Sequence changes in an antibody Fv modelled against a Fusobacteriales glutaredoxin domain-containing protein

The starting design is an antibody Fv whose heavy and light variable domains sit together on a largely helical face of the target, a glutaredoxin domain-containing protein from Fusobacteriales. All structures and all shifts in binding described here are computed, and none has been checked by experiment.

Target sequence: MPKVYGSMLCPDCIEAKEYFEKVNYKYEFVNITESMQNLKEFLALRDNRREFQEVKKFGYIGIPAILTDDNKIILGDEVLEVK

Starting design: VH: QVQLTESGPGLVAPSQSLSITCTVSGFSLADYYMHWVRQPPGKGLEWLVVILSDGRTKYNSALKSRLSISKDNSKSQVFLKMNSLQTDDTAMYYCARGPTMDYWGQGTTLTVSS VL: DIELTQSPATLSVTPGDSVSLSCRASQSIGIRFHWYQQKSHESPRLLIKYIDTLLSGIPSRFSGSGSGTDFTLSINSVETEDFGMYFCQQTKGRPHTFGGGTKLEIK

This is the structural model for those sequences.
């Protein structure tokens, strides 16, 4: 099942969840502001994946982020392309 | 309450550069996409560029060589720059909050004329 | 670029009429399709996102439908405040193109 890293404090994450419901995209939500464990899981991903290079360059968190079952990272406006 | 306000030079000579500013309030630029869209007088809408909440930028490829977008989250400002202006760049320029452009500014008119 | 073709270009109606505005995409765009209203001397206003999701504050007489390449904005019982321009937009591909618009005017 794809994992979606995000926070309910993030308007982009709220909109992404609305989109996923609209298209019936199945996912596990990892709320990175709910626990230190979830935050650490996301940071491990963010620190090791090249897809986050621009995000880190500009000092942004990089959520919502999708880790697909086939180990791909989807960021930015591309999260609104999944189905 | 969400507000977006564009400000720019109004009148610019051909071959010069445009710099326009979108000032926002009621939300953080770190959390939203910001788009620029223009509308020539009496014509339709042309999407120009977006800066994503995480700072990545995506451009209309037809205009990419002349455009740049940046923002200053601490000042709540988004900046659009366009080089090598021509008379057909005359338009109303809008900023809009994304991804689905749910809020728009009032627009600022740019006239490119000698 | 993904082209959006709106029809008709102008639609003349009497208040109380029900109308449909058409938008056709040059290729399939999934659900990344939106409708805007623009009244004279005003900024565009998002009415409907993702084909059929009404924005808060938009009257229920507005509805959207369609799929694939063919999309429709419907207005049940047009009111005088509804006259103006209507633009469709796709956000599947870049540039995020708009249609040429349909003018809704009083007959």
């Amino acid at each position: 099942m794809p994992k979606v890293y995000g926070s309910m404090l993030c308007p982009d994450c709220i909109e992404a969840k609305e989109y996923f419901e609209k298209v019936n995209y199945k996912y596990e939500f990892v709320n990175i502001t709910e626990s230190m464990q979830n935050l650490k899981e996301f940071l491990a991903l963010r620190d090791n994946r090249r897809e986050f290079q621009e995000v880190k360059k500009f000092g942004y968190i990089g959520i919502p982020a999708i880790l697909t079952d086939d180990n791909k990272i989807i960021l930015g406006d591309e999260v609104l392309e999944v189905k | 309450q969400v507000q977006l306000t564009e400000s720019g030079p109004g009148l610019v000579a051909p071959s010069q550069s445009l710099s326009i500013t979108c000032t926002v309030s009621g939300f953080s630029l770190a959390d939203y996409y910001m788009h620029w869209v223009r509308q020539p007088p009496g014509k339709g809408l042309e999407w120009l560029v977006v800066i994503l909440s995480d700072g990545r930028t995506k451009y209309n490829s037809a205009l990419k060589s002349r455009l740049s977008i940046s923002k200053d989250n601490s000042k709540s400002q988004v900046f659009l720059k366009m080089n090598s202006l021509q008379t057909d760049d005359t338009a109303m320029y809008y900023c809009a909050r994304g991804p689905t452009m749910d809020y728009w500014g009032q627009g600022t008119t740019l006239t490119v004329s000698s | 670029d993904i082209e959006l073709t709106q029809s008709p270009a102008t639609l003349s109606v009497t208040p109380g009429d029900s109308v449909s505005l058409s938008c056709r995409a040059s290729q399939s765009i999934g659900i990344r399709f939106h409708w805007y209203q623009q009244k004279s001397h005003e900024s565009p206003r998002l009415l409907i996102k993702y084909i059929d999701t009404l924005l808060s504050g938009i009257p229920s007489r507005f509805s959207g439908s369609g799929s694939g390449t063919d999309f429709t904005l419907s207005i049940n019982s047009v009111e005088t405040e509804d006259f103006g321009m209507y633009f469709c937009q796709q956000t599947k591909g870049r540039p995020h193109t708009f249609g040429g618009g349909t003018k809704l005017e009083i007959k």

Residues are numbered sequentially along each chain, not by an antibody scheme, and those marked heavy or light belong to the binder. Heavy D31 and Y32 rest on target P11, while heavy Y33 lies against target D12 and D77 and hydrogen-bonds to the backbone of G76 and D77. In CDR-H2, heavy S53 hydrogen-bonds to target D12, heavy D54 meets target V55 and Y60, and heavy R56 touches target L75. In CDR-H3, heavy P99 sits against target E15 and L80, and heavy T100 hydrogen-bonds to E15.

Light I31 covers target Y19, K22 and V23, light Y50 also meets Y19, and light T53 hydrogen-bonds to K22. Light R32 lies against target L80, bonds to its backbone and forms a salt bridge with target E81. Further salt bridges join light K49, D52 and R94 to target E18, K22 and D77, respectively. Each design below is made from, and compared with, the best one so far, called the baseline.

Design 1 combines heavy Y32V with light D52Y and is predicted to weaken binding. Valine replaces the aromatic ring that rests on target P11, and tyrosine replaces the carboxylate paired with target K22. The model cannot place this variant reliably, so its contacts are unknown, but reduced packing and the loss of a charge pair are both plausible costs.

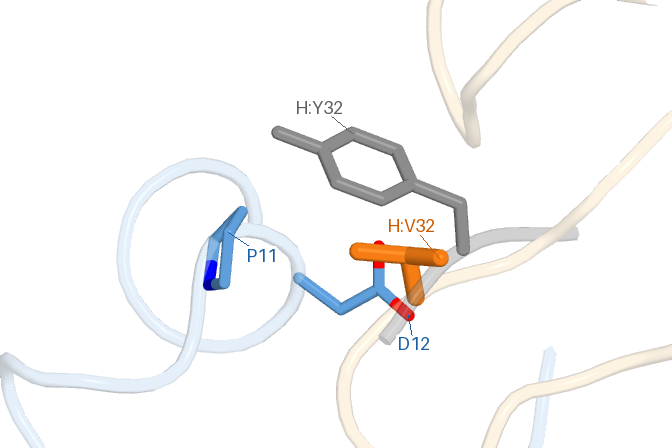
Heavy Y32V is shown beside target P11 and D12, with the old side chain in gray, the new one in orange and target residues in blue. Only one of the repeated predictions is pictured each time, with dashes for its possible hydrogen bonds; the text goes by what most predictions agree on, which may be fewer bonds.

Design 2, heavy S53A/G55S, is inferior by the score. Alanine lacks the hydroxyl through which heavy S53 bonds to target D12. Heavy G55 only grazes target Y60, but glycine permits backbone turns that other residues disfavor, so serine could alter the loop. Both explanations are inferences, since no dependable binding geometry emerges.

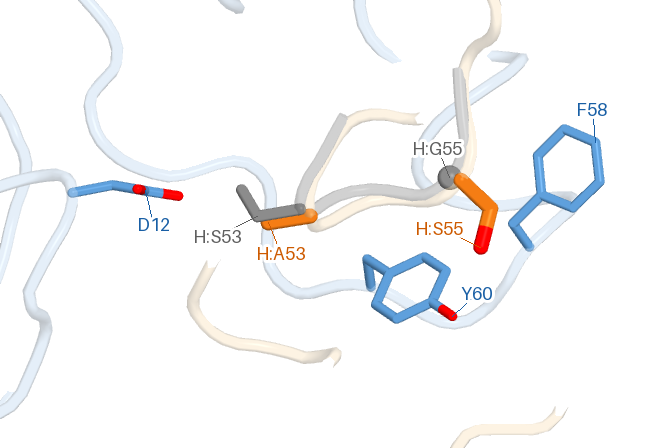
Heavy S53A/G55S is laid onto the baseline pose near target D12, F58 and Y60.

In design 3, heavy L52Y/D54L is expected to reduce affinity. Heavy L52 lies at the edge of contact with target G76 and D77, where a tyrosine ring may be too large. Leucine at heavy 54 would seem chemically suited to target V55 and Y60, but the variant's placement is uncertain and the two effects cannot be separated.

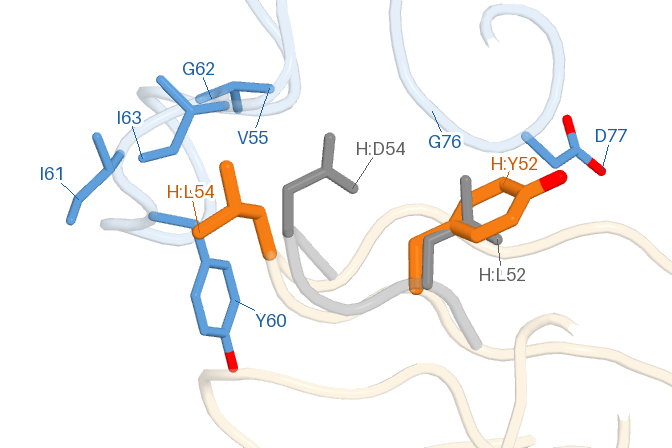
Heavy L52Y/D54L is superimposed on the baseline pose, with target V55, Y60, G76 and D77 among the residues drawn.

Design 4 carries light Y50H/D52Y, and predicted binding is reduced. Histidine offers target Y19 a smaller, more polar ring, and tyrosine cannot keep the salt bridge to target K22. The complex is not modelled with confidence. Light D52Y is shared with design 1, which suggests that the aspartate is useful, although it is never changed alone.

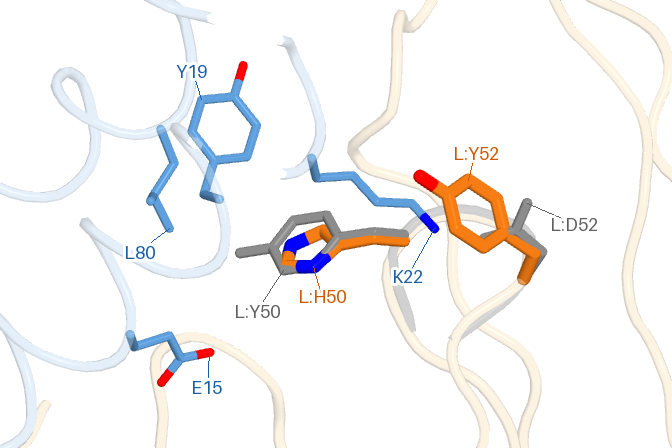
Light Y50H/D52Y is laid onto the baseline pose beside target E15, Y19, K22 and L80.

Heavy S53R and light R94M, combined in design 5, are predicted to impair binding. Arginine might appear a natural partner for target D12, yet it is much longer than the serine that already reaches this residue. Methionine, meanwhile, gives up the charge that pairs light R94 with target D77. Without a trustworthy structure, crowding and lost polar contact remain possibilities only.

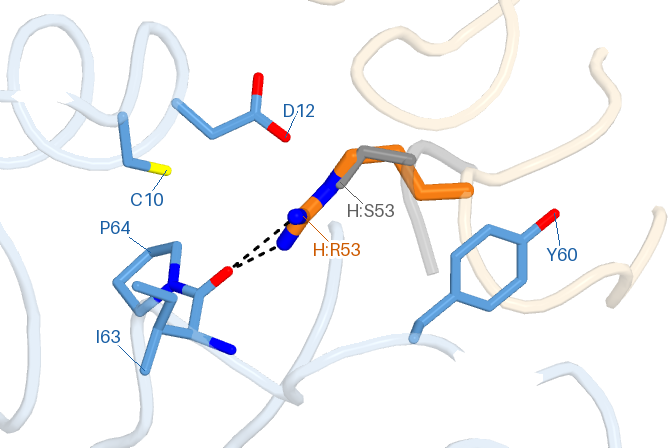
Heavy S53R is shown with target C10, D12, Y60, I63 and P64.

Design 6, heavy Y33D/T100A, is expected to reduce affinity. Aspartate puts a negative charge where the tyrosine lies against target D12 and D77, both acidic, and alanine removes the hydroxyl that bonds to target E15. Repulsion and lost hydrogen bonds are reasonable explanations, though the model settles on no clear arrangement. The starting design remains the baseline.

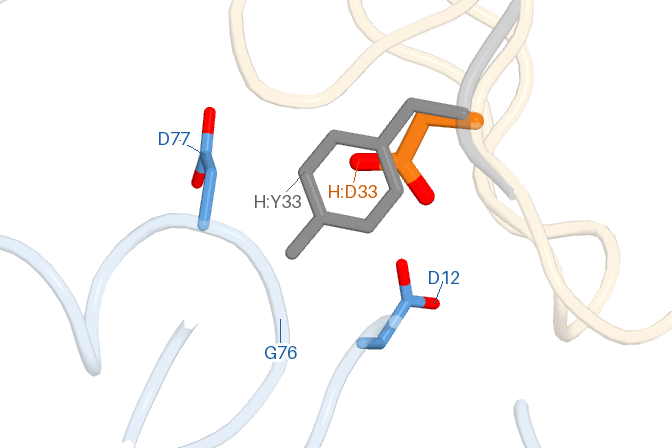
Heavy Y33D is overlaid on the baseline pose near target D12, G76 and D77.

Design 7 joins heavy D54M to light R32L and is predicted to strengthen binding greatly. Heavy M54 keeps the contacts with target V55 and Y60, now presenting a flexible, nonpolar side chain to a patch that probably suits it better than a carboxylate. Light L32 gives up the arginine's interactions with target L80 and E81 and settles against target Y19. Elsewhere, heavy L52 closes on target G76, and heavy R56 and K58 gain salt bridges to target E54 and D77, respectively. The gain may reflect both better hydrophobic matching and a closer fit of CDR-H2, and it cannot be assigned to either change alone. Both are carried forward in the new baseline.

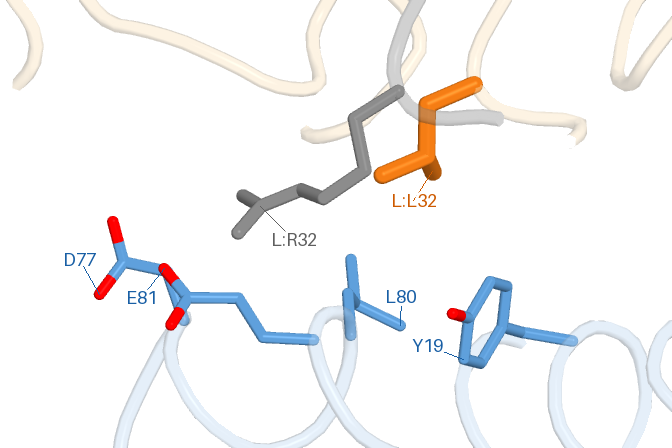
Light R32L is shown with target Y19, D77, L80 and E81.

With heavy D31N/G55D, design 8 is far inferior by the score. Heavy N31 only brushes target L9 and P11, whereas the aspartate rests on P11, and heavy D55 finds no lasting partner. Light L32 gains contact with target L80, but heavy Y33 loses its packing against target D77, and heavy L52 draws away from G76 and D77. The changes thus appear to loosen the heavy chain's fit beyond the altered positions.

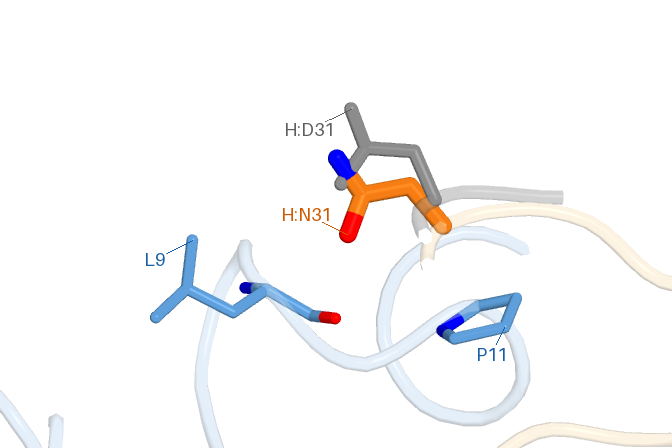
Heavy D31N is shown near target L9 and P11, with the baseline binder laid onto the variant's pose.

Design 9, heavy D31G with light L32W, is predicted to weaken binding. Glycine has no side chain to lay on target P11 and makes only marginal contact there and at D12. Tryptophan keeps the contact with target Y19, extends to E81 and K83, and hydrogen-bonds to the backbone of L80. However, light Y50 loses its hydrogen bond and packing with target E15, and light T53 loses its bond to target K22. The wider reach of the large ring apparently does not compensate for the losses elsewhere.

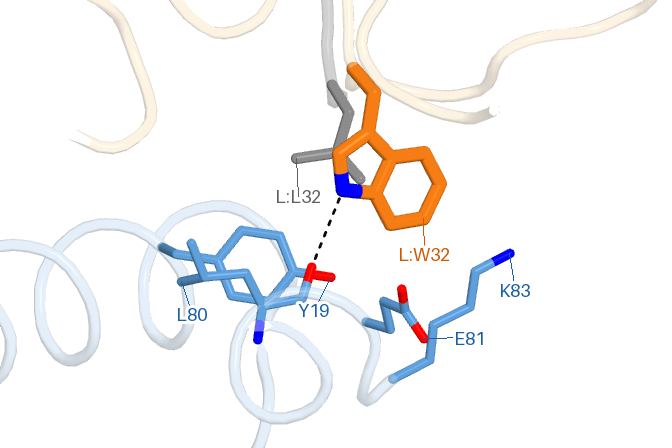
Light L32W is shown with target Y19, L80, E81 and K83.

For design 10, heavy S53W/P99H, predicted binding is sharply reduced. A bulky indole replaces the small serine at target D12, and histidine replaces a proline that both constrains CDR-H3 and sits against target E15 and L80. Either could disturb the fit, and no reliable complex is obtained to distinguish them.

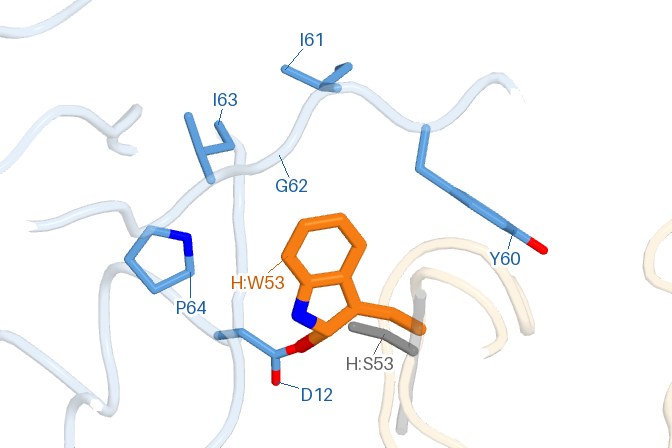
Heavy S53W is shown with target D12 and the stretch from Y60 to P64.

Design 11, light I31V/L32F, is expected to reduce affinity substantially. In the baseline both positions touch target Y19, and light I31 also meets target K22 and V23. Valine shortens one side chain while phenylalanine enlarges its neighbor. A rigid ring may fit less readily than leucine here, but the binding mode is too uncertain to show this.

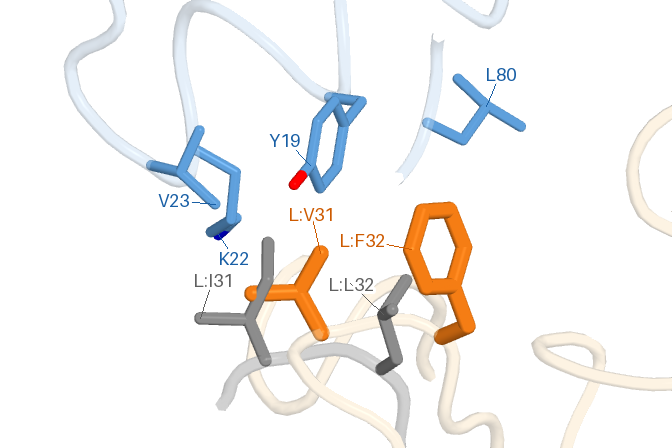
Light I31V/L32F is shown beside target Y19, K22, V23 and L80.

In design 12, heavy G55L and light L32E are predicted to impair binding severely. Glutamate replaces a nonpolar contact on target Y19 with a negative charge near an already acidic surface, and leucine removes the CDR-H2 glycine beside target Y60. The variant cannot be positioned with confidence, so charge mismatch and loop strain are only candidate causes.

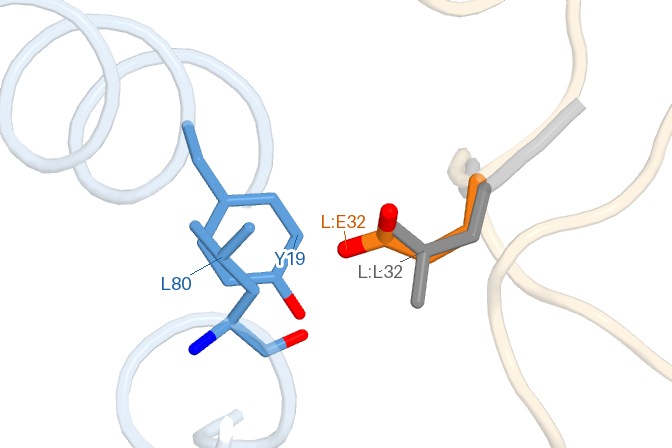
Light L32E is laid onto the baseline pose next to target Y19 and L80.

Design 13 pairs heavy S53M with light I31W and is markedly inferior by the score. Methionine cannot reproduce the serine's hydrogen bond to target D12, and tryptophan may overfill the space against target Y19, K22 and V23. No secure pose supports a firmer account. Designs with alanine, arginine, tryptophan and methionine at heavy 53 all fall behind, consistent with a preference for a small hydrogen-bond donor, although each carries a second change.

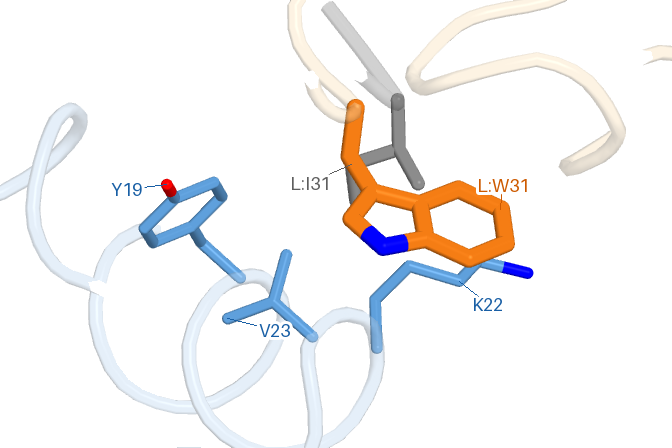
Light I31W is shown with target Y19, K22 and V23.

Design 14, light I31V/R94Y, is expected to enhance affinity. Valine retains the isoleucine's contacts with target Y19, K22 and V23, while tyrosine exchanges the salt bridge to target D77 for a hydrogen bond. Heavy Y33 loses packing against target D12, as does heavy L52 against target G76, so the contacts do not readily explain the gain. Because light I31V is accommodated here, light L32F becomes the likelier liability in design 11. Both changes enter the baseline.

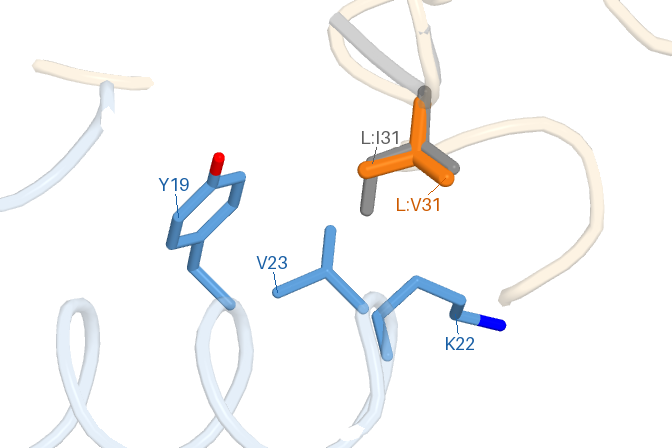
Light I31V is shown against target Y19, K22 and V23.

Heavy D31V/Y33L, in design 15, is predicted to weaken binding considerably. Valine still rests on target P11, but leucine makes no stable contact where the tyrosine lies against target D77. Heavy K58 also loses its salt bridge to D77 and light T53 its bond to target K22, although heavy M54 gains packing against target V55. The pattern points toward the missing tyrosine, without excluding a cost from the valine.

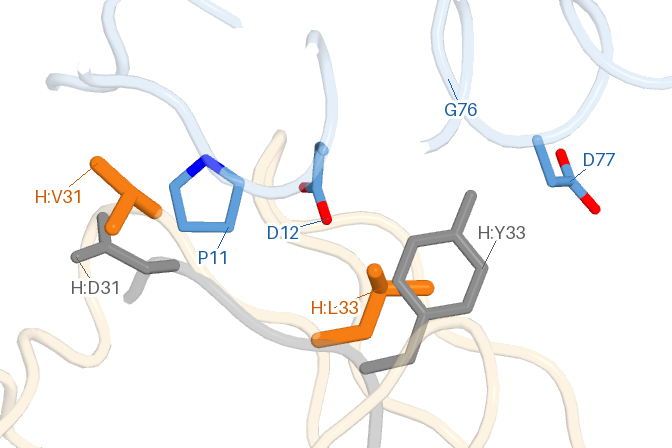
Heavy D31V/Y33L is shown with target P11, D12, G76 and D77.

Design 16 combines heavy K58R with light G30E, and predicted binding is improved. Arginine preserves the salt bridge to target D77, with a guanidinium group well shaped to engage a carboxylate. Light G30 has no persistent contact, whereas glutamate lies along target K83 and forms a salt bridge with it. Heavy L52 also regains contact with target G76. The added charge pair is a plausible contributor, though its effect is not isolated, and both changes are kept.

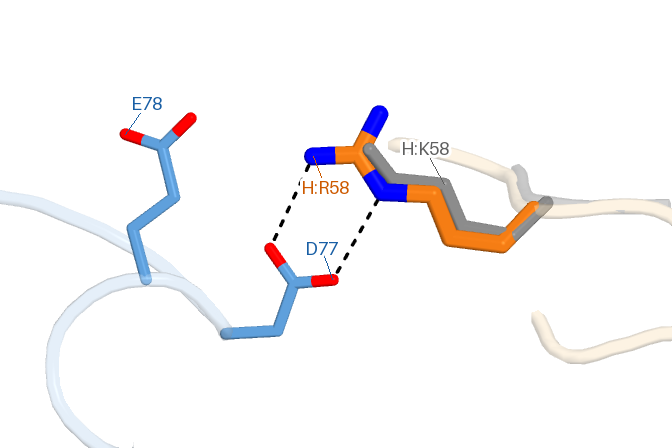
Heavy K58R is shown with target D77 and E78.

Design 16 is the best overall. It carries heavy D54M/K58R and light G30E/I31V/R32L/R94Y, is far superior to the starting design by the score, and has a confidently modelled interface.

Final design: VH: QVQLTESGPGLVAPSQSLSITCTVSGFSLADYYMHWVRQPPGKGLEWLVVILSMGRTRYNSALKSRLSISKDNSKSQVFLKMNSLQTDDTAMYYCARGPTMDYWGQGTTLTVSS VL: DIELTQSPATLSVTPGDSVSLSCRASQSIEVLFHWYQQKSHESPRLLIKYIDTLLSGIPSRFSGSGSGTDFTLSINSVETEDFGMYFCQQTKGYPHTFGGGTKLEIK

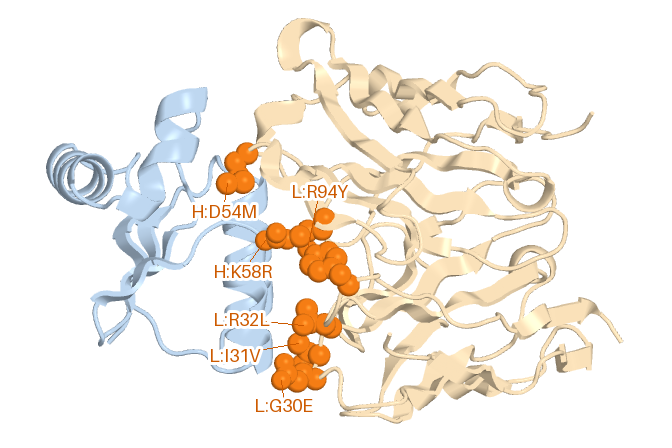
The whole final complex is shown with the target in pale blue, the binder in pale orange and the side chains that differ from the start as orange spheres.

The predictions favor a binder that places moderately sized nonpolar side chains on the target's hydrophobic patches and polar partners at the surrounding charges. Since every design changes two residues, preferences at single positions remain inferences. The favored nonpolar set is methionine at heavy 54 against target V55 and Y60, leucine at heavy 52 by target G76 and D77, proline at heavy 99 against target E15 and L80, and valine and leucine at light 31 and 32 around target Y19.

Among the charged sites, target D77 is best served by tyrosine at heavy 33, arginine at heavy 58 and a hydrogen-bonding tyrosine at light 94. Target D12 is matched by the small hydroxyl of heavy S53, with heavy D31 and Y32 covering neighboring P11. Light K49 and Y50 engage target E15 and E18, light D52 and T53 hold target K22, and an acidic residue at light 30 reaches target K83.

The predictions disfavor designs that replace heavy Y33, S53 or G55, alter heavy D31, remove the charge of light D52, put tryptophan at light 31, or exchange light L32 for an aromatic or acidic residue. They favor side chains that fit their local patch while preserving the polar contacts at target D12, E15, K22 and D77.